# Fitting a nanobody to an EthD domain-containing protein

The site on this target, an EthD domain-containing protein from an unclassified Microbacterium, posed a problem of mixed chemistry. Its helices, strands and loops placed hydrophobic side chains beside charged and polar ones, so a binder had to cover greasy surface while finding partners for any polar groups it shielded from water. The binder was a nanobody (VHH) of 118 residues. Nothing here rests on measurement: all structures and outcomes were computed.

Target sequence: MAEQKRRGLLHVQMDIAPEHEDELNTWYWQEHLPERLAVPGFLSGRRFEIVDGGPPKYLAIYDLEDVSVLDSPEYQRLINPPDPRTKEIGRMLNTNIRRVYVEIPRLEA

Starting nanobody: QVQLVESGGGLVQAGGSLRLSCAASRSDPNIRINGWYRQAPGKQRELVADIKILGRLNYADSVKGRFTIARDNAKNTAYLQMNSLKPEDTAVYYCNALYLIPDGWALWGQGTQVTVSS

Predicted starting complex, target first:
Amino acid sequence: MAEQKRRGLLHVQMDIAPEHEDELNTWYWQEHLPERLAVPGFLSGRRFEIVDGGPPKYLAIYDLEDVSVLDSPEYQRLINPPDPRTKEIGRMLNTNIRRVYVEIPRLEA
Amino acid sequence: QVQLVESGGGLVQAGGSLRLSCAASRSDPNIRINGWYRQAPGKQRELVADIKILGRLNYADSVKGRFTIARDNAKNTAYLQMNSLKPEDTAVYYCNALYLIPDGWALWGQGTQVTVSS
Repeated sequence: MAEQKRRGLLHVQMDIAPEHEDELNTWYWQEHLPERLAVPGFLSGRRFEIVDGGPPKYLAIYDLEDVSVLDSPEYQRLINPPDPRTKEIGRMLNTNIRRVYVEIPRLEA
Repeated sequence: QVQLVESGGGLVQAGGSLRLSCAASRSDPNIRINGWYRQAPGKQRELVADIKILGRLNYADSVKGRFTIARDNAKNTAYLQMNSLKPEDTAVYYCNALYLIPDGWALWGQGTQVTVSS
């Protein structure tokens, strides 16, 4: 495990009051996602809304080259200090669930 | 409105020890305290110690072997044990946390003064 570089996943679920959904979605697409994808090692980012299983309504998934990207100077500069809009949006969220995963290597058959 | 609260600073003679603590002002599962920085007068804020994403402990060269960072996950509290203190360790010490909403930004405490006299 430690010998092989393993892909990482940043998983973020969130809910927001309906009257704020347009603002969340506009900010996410226009500002937040491009900002994150500009960090080296953020390989992709996609957003989803739930169709079955209950809240939270929104999911964002980022593929990471490896989880150490979150320790990188580029990522750290982005969050210190955060964009004021990021803080404003964060205060509007009803629910936020953030998790970081490493990929489990495929076993041989 | 979550604030990080540092404690444990003060005046100590060279060769002495102090233990700093950092906790969130209220219980919040979205706060992860990651490390300590310091700033001496007229100098830039510098990293002292932090805990990397996979749990590795990282120290500035100037404090290796003398300072120890620890995190109590049950209490969501971080500690900096500072031994063999030197006058050059005099600074305001800041704790740093990641606020995990929506996918992360840094929080800073107000700082605690550490003064090491010869």

Numbering runs sequentially along each chain and follows no antibody scheme. In the starting model, most contacts came from the binder's CDR2 and CDR3 loops. Each variant was built on, and compared with, the best design so far, called the baseline.

## 1. I101F

In the binder's CDR3, I101 rested against target G90 and N96. The complex bearing I101F was predicted to be about as tight as the starting one, which remained the baseline. Phenylalanine kept both contacts and also reached target L93 and T95, but the wider coverage brought no evident benefit.

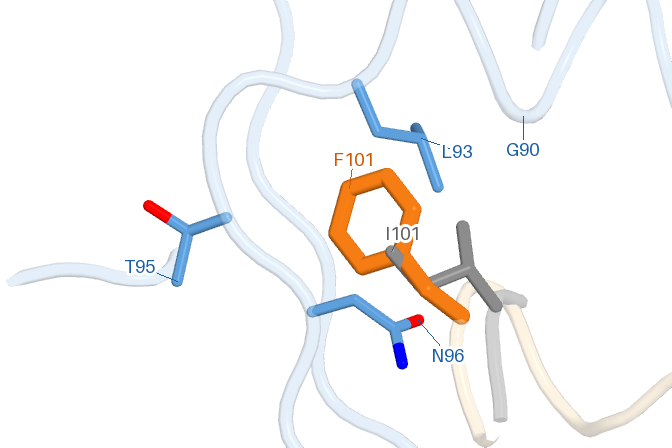
I101F beside target G90, L93, T95 and N96, with the old side chain gray, the new one orange and target residues blue. Only one of the repeated predictions is pictured each time, with dashes for its possible hydrogen bonds; the discussion ignores those that don't recur across predictions.

## 2. L100M+I101V

Binder L100, also in CDR3, lay against target R98 and made a backbone hydrogen bond to N96, while binder I101 touched target G90 and N96. L100M+I101V left the nanobody a stronger predicted binder, and both replacements were carried forward. The new residues kept the same partners, so the contacts did not explain the gain, and neither replacement could be credited alone.

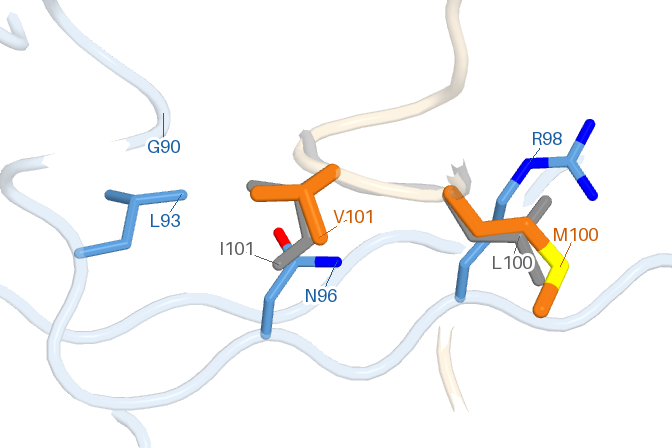
L100M+I101V with target G90, L93, N96 and R98.

## 3. I53N

I53 in CDR2 sat against target V67 and D71, with a backbone hydrogen bond to the latter. With I53N, the binder was expected to bind far less avidly, and the replacement was dropped. No reliable binding arrangement emerged. A polar amide was probably a poor substitute for hydrocarbon beside the target's valine.

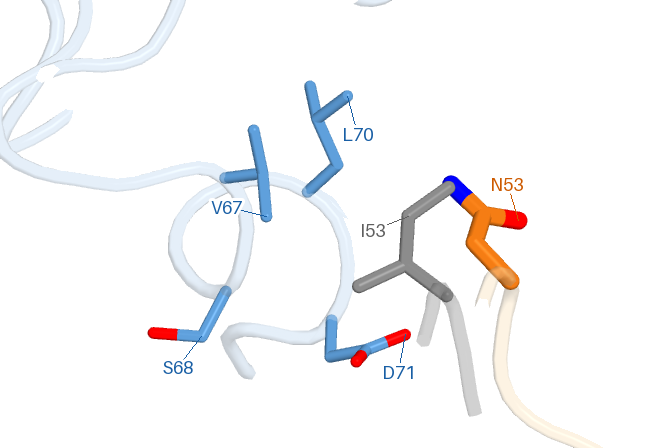
I53N, laid onto the earlier design's pose, with target V67, S68, L70 and D71.

## 4. A106P

A106 in CDR3 touched target N80 and formed a backbone-to-backbone hydrogen bond with target I79. In the predictions, the A106P variant looked like a far worse binder than the baseline. It could not be placed on the target with confidence. Proline lacks a backbone NH and restricts the chain's shape, and either property could have disrupted that pairing.

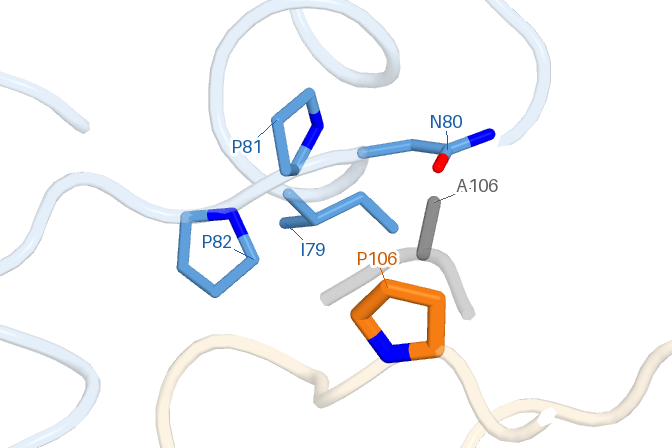
A106P near target I79, N80, P81 and P82.

## 5. D103W+A106Y

D103 in CDR3 formed a salt bridge with target R36, a hydrogen bond to H32, and backbone hydrogen bonds to Y75 and R98. Binder A106 met target I79 and N80. D103W+A106Y rendered the binder about equally potent in computed binding, so the baseline stood.

Tryptophan exchanged the polar network for broad packing against target V12, M14, W27, Y28, H32, T86, G90 and L93, plus a hydrogen bond to the T86 backbone. Tyrosine hydrogen-bonded to target Q76, but the backbone pairing with I79 vanished, as did the contacts of binder M100. Gains and losses may have cancelled.

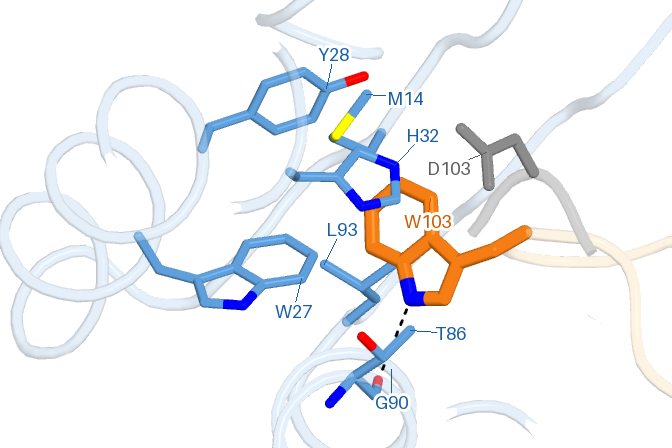
D103W among target M14, W27, Y28, H32, T86, G90 and L93.

## 6. V101T+W105E

In the baseline's CDR3, V101 touched target G90 and N96, and W105 leaned on target P82 and K87. As modelled, the V101T+W105E variant engaged the target less strongly than the baseline did. Glutamate formed a salt bridge with target K87, but threonine only grazed N96, and binder P102 lost its backbone hydrogen bond to that residue. The new charge pair apparently could not repay the cost of making two hydrophobic positions polar.

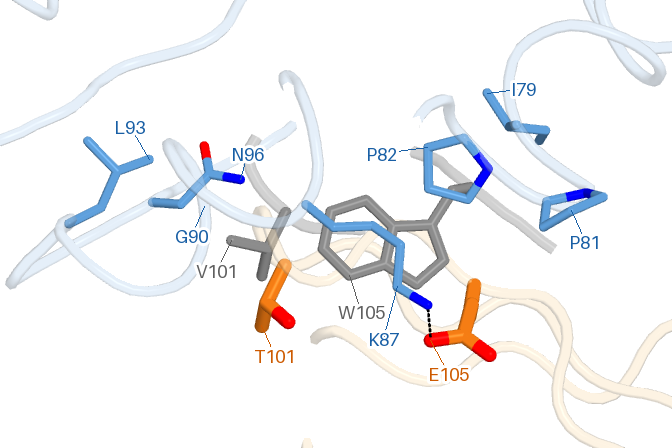
V101T+W105E with target I79, P81, P82, K87, G90, L93 and N96.

## 7. K52H

K52 in CDR2 lay against target D71. The complex bearing K52H was predicted to be looser, and lysine stayed. Histidine hydrogen-bonded to target S68 and no longer touched D71. Although no salt bridge had been modelled there, a long, positive side chain may have suited the acidic neighbour better than a shorter, mostly neutral ring.

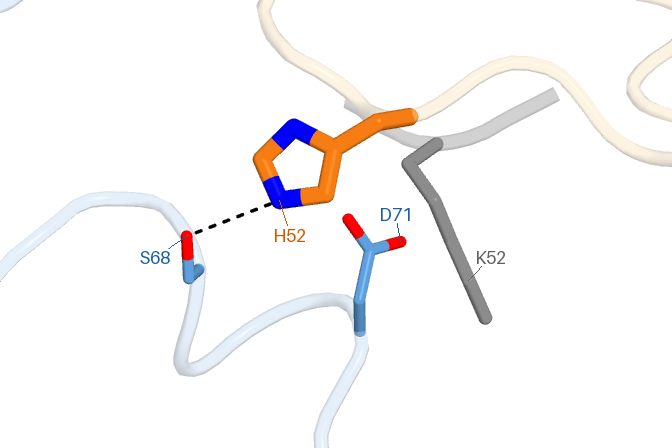
K52H beside target S68 and D71.

## 8. W105Y

Binder W105 rested its large indole ring on target P82 and K87. W105Y left the nanobody a much stronger predicted binder and entered the baseline. Tyrosine kept the same partners, while binder D103 lost its backbone hydrogen bond to target Y75, so the contacts did not account for the gain. Perhaps the smaller aromatic ring fitted more comfortably against the proline and the lysine's hydrocarbon stem.

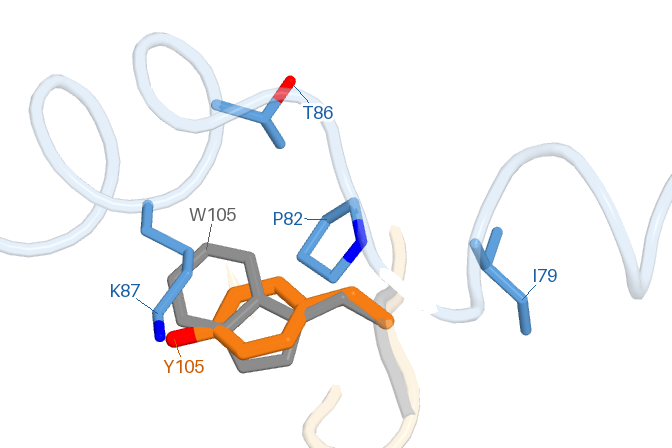
W105Y with target I79, P82, T86 and K87.

## 9. K52H+Y105S

Binder K52 touched target D71, and the newly installed Y105 covered target P82 and K87. With K52H+Y105S, the binder was expected to bind far less avidly. The modelling gave no trustworthy complex. K52H had already been unfavourable alone, and shrinking tyrosine to serine plausibly added to the damage, though its share was not isolated.

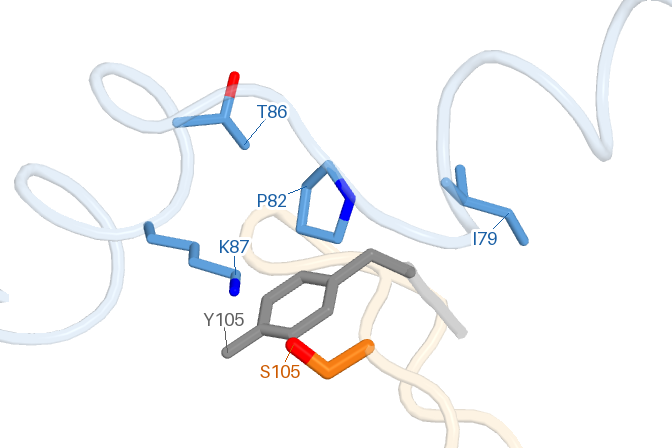
Y105S with target I79, P82, T86 and K87.

## 10. Y105M+A106T

Binder Y105 lay on target P82 and K87, next to the contacts of binder A106 with target I79 and N80. The Y105M+A106T variant looked like a worse binder in the predictions and was set aside. Those contacts all survived, and threonine even added a hydrogen bond to the I79 backbone. A flexible methionine may have replaced the flat ring poorly, but threonine could also have been responsible.

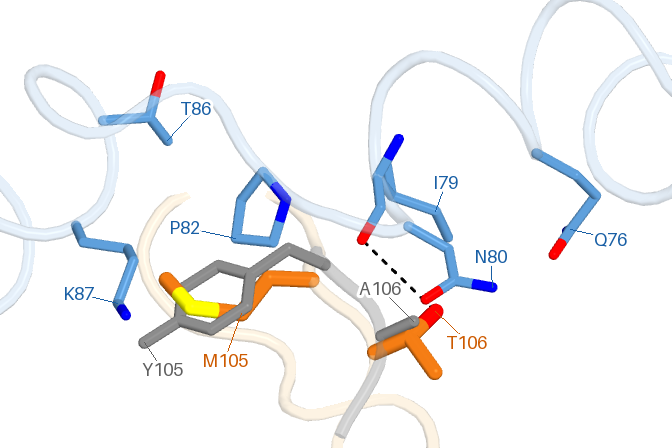
Y105M+A106T near target Q76, I79, N80, P82, T86 and K87.

## 11. P102N+A106F

P102 in CDR3 touched target T86 and made a backbone hydrogen bond to N96, while binder A106 paired with the backbone of target I79. P102N+A106F rendered the binder far less potent in computed binding. No dependable placement was found. Asparagine may have been too polar for its surroundings, or phenylalanine awkward in this loop, and the two effects could not be separated.

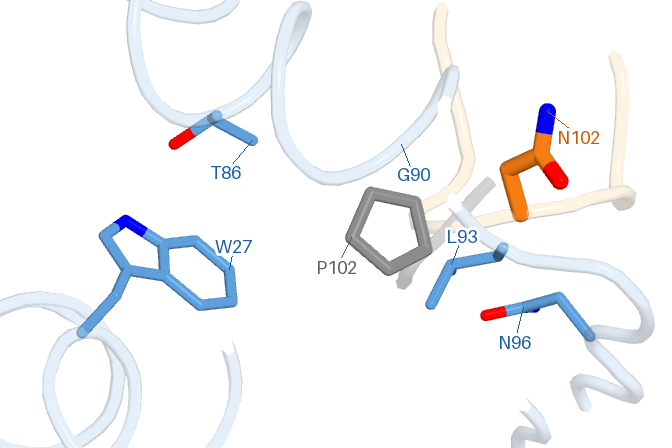
P102N among target W27, T86, G90, L93 and N96.

## 12. L54F

L54 in CDR2 made a hydrophobic contact with target V67. As modelled, the L54F variant engaged the target less strongly, so leucine was retained. Phenylalanine kept that contact and also reached the target's V102. The contacts offered no clear reason for the loss, although a rigid ring may have fitted less easily than leucine.

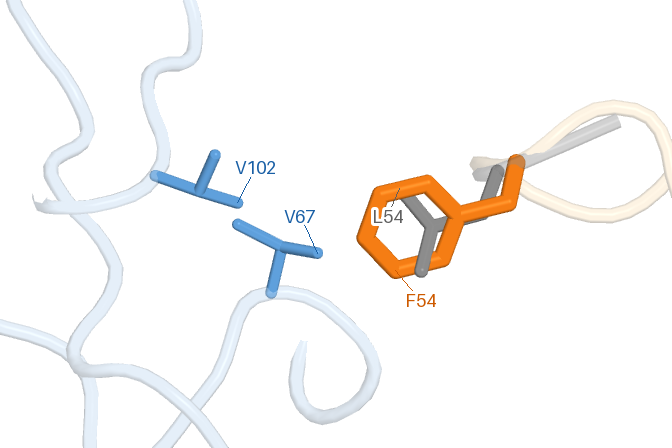
L54F beside target V67 and V102.

## 13. L54P

Binder L54 shared its partner, target V67, with the neighbouring binder residue I53. The complex bearing L54P was predicted to be far looser than the baseline complex. Proline made no lasting contact, and binder I53 lost its hold on target V67 and D71, including the hydrogen bond. This spread to a neighbour suggested that proline had distorted or displaced CDR2.

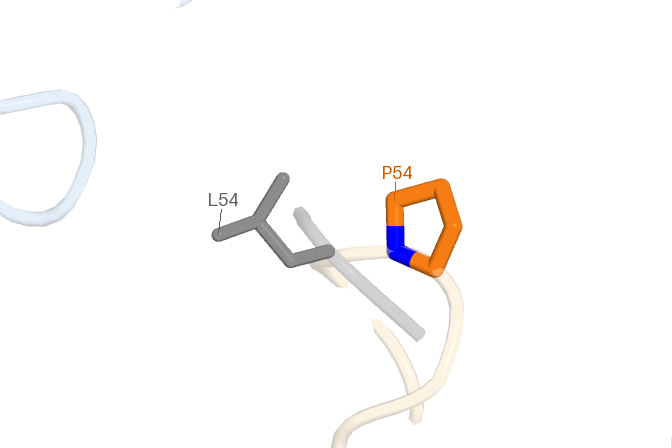
L54P, with the old binder laid onto the new pose and no target residue near enough to draw.

## 14. D103N

Binder D103 touched target V12, hydrogen-bonded to H32, paired its charge with R36 and made a backbone hydrogen bond to R98. D103N left the nanobody a much weaker predicted binder. No convincing bound structure emerged. Asparagine has nearly the shape of aspartate but no charge, which pointed to the lost salt bridge. Tryptophan had been tolerated here alongside A106Y, probably because it supplied extensive packing that asparagine could not.

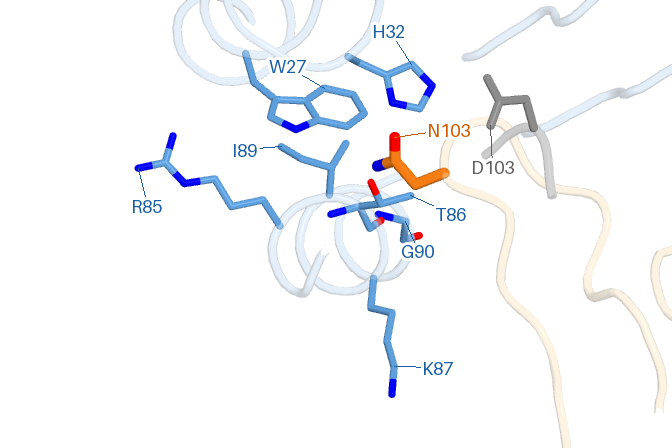
D103N, laid onto the earlier design's pose, with target W27, H32, R85, T86, K87, I89 and G90.

## 15. Y105E

The ring of binder Y105 lay against target P82 and the positively charged K87. With Y105E, the binder was expected to bind far less avidly. Glutamate touched both residues and, as in variant 6, formed a salt bridge with K87. That attraction was presumably worth less than the lost ring and the cost of stripping water from a carboxylate.

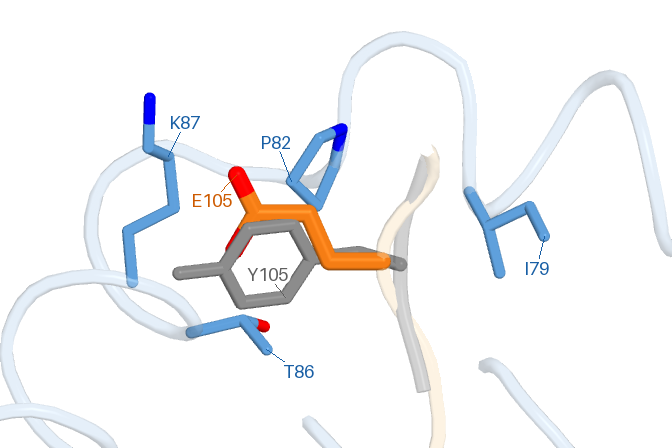
Y105E with target I79, P82, T86 and K87.

## 16. Y105L

Y105L put a branched aliphatic side chain where the binder's tyrosine had met target P82 and K87. In the predictions, this variant looked like a far worse binder, and tyrosine stayed. Leucine reached the same two partners, so hydrophobic contact alone seemed insufficient. Tyrosine's flat shape, its hydroxyl or both probably mattered.

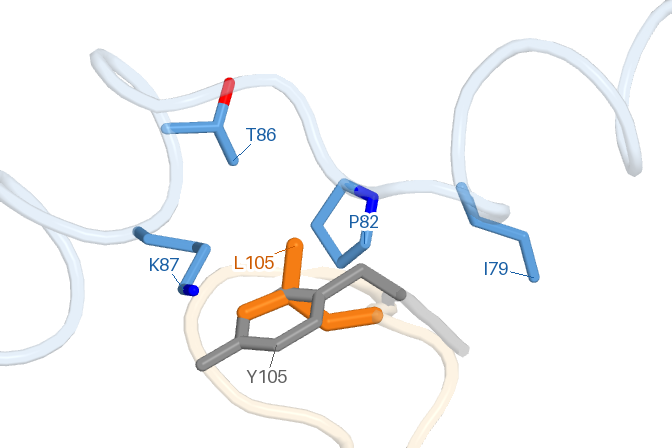
Y105L with target I79, P82, T86 and K87.

## 17. P102V

Binder P102 sat against target T86, with a backbone hydrogen bond to N96. P102V rendered the binder more potent in computed binding and was carried forward. Valine preserved both interactions and also reached target H32. Binder D103 gained side-chain and backbone hydrogen bonds to target Y75, while binder V101 lost contact with target N96. Releasing proline's constraint while staying hydrophobic may have let the loop settle better.

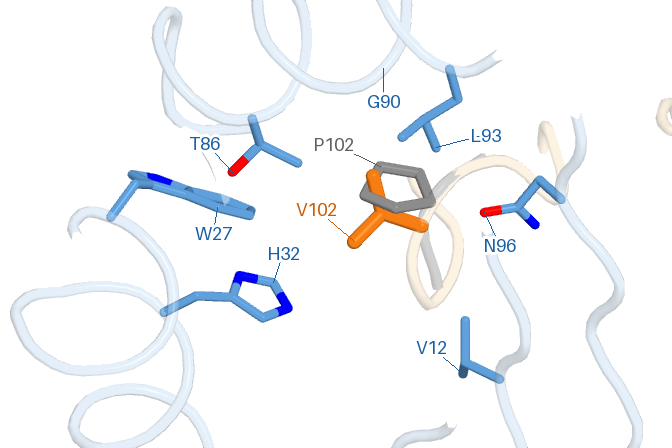
P102V among target V12, W27, H32, T86, G90, L93 and N96.

## 18. L98Y

The binder's L98, in CDR3, only brushed target I79 and R98. As modelled, the L98Y variant engaged the target far less strongly than the baseline and was not kept. Tyrosine lay against target Q76 and I79 and hydrogen-bonded to Q76, none of which explained the decline. Its bulk may have disturbed the loop's own packing.

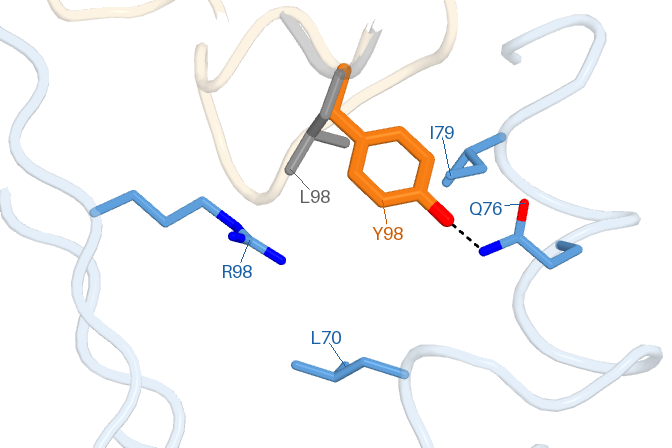
L98Y near target L70, Q76, I79 and R98.

## The final design and what the target wanted

The best design was variant 17, carrying L100M+I101V+P102V+W105Y. It was predicted to bind far better than the starting nanobody, and its interface was modelled with confidence.

Final sequence: QVQLVESGGGLVQAGGSLRLSCAASRSDPNIRINGWYRQAPGKQRELVADIKILGRLNYADSVKGRFTIARDNAKNTAYLQMNSLKPEDTAVYYCNALYMVVDGYALWGQGTQVTVSS

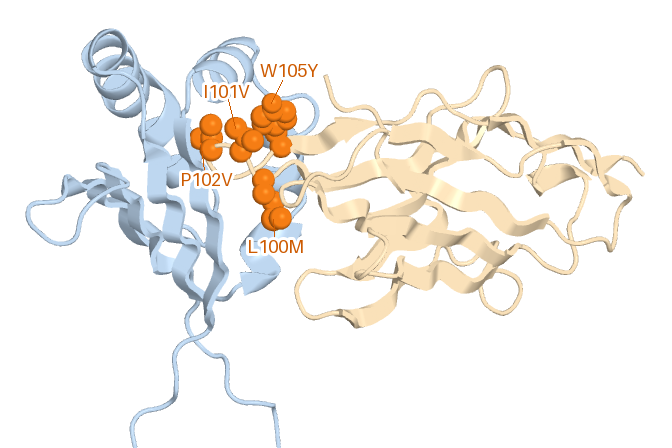
The whole final complex, with the target pale blue, the binder pale orange and side chains that differ from the start as orange spheres.

The predictions favoured an interface carried mainly by the binder's CDR3. Aspartate at 103 linked target R36, H32 and Y75, although tryptophan paired with A106Y offered a comparable alternative. Binder positions 100 to 102 did best with the moderately sized hydrophobic residues methionine, valine and valine. At binder position 105, tyrosine was the preferred partner for target P82 and K87. Binder A106 maintained the backbone pairing with target I79, and framework W108 hydrogen-bonded to target N80. In CDR2, the predictions favoured lysine at 52 beside target D71, and aliphatic side chains at 53 and 54 against target V67.

On the binder, they disfavoured proline at 54 or 106, asparagine at 53 or 103, histidine at 52, the aromatic replacements tried at 54 and 98, and non-aromatic residues at 105. An added hydrogen bond or salt bridge was no guarantee of better predicted binding, and the gains came from modest changes of shape at positions already touching the target.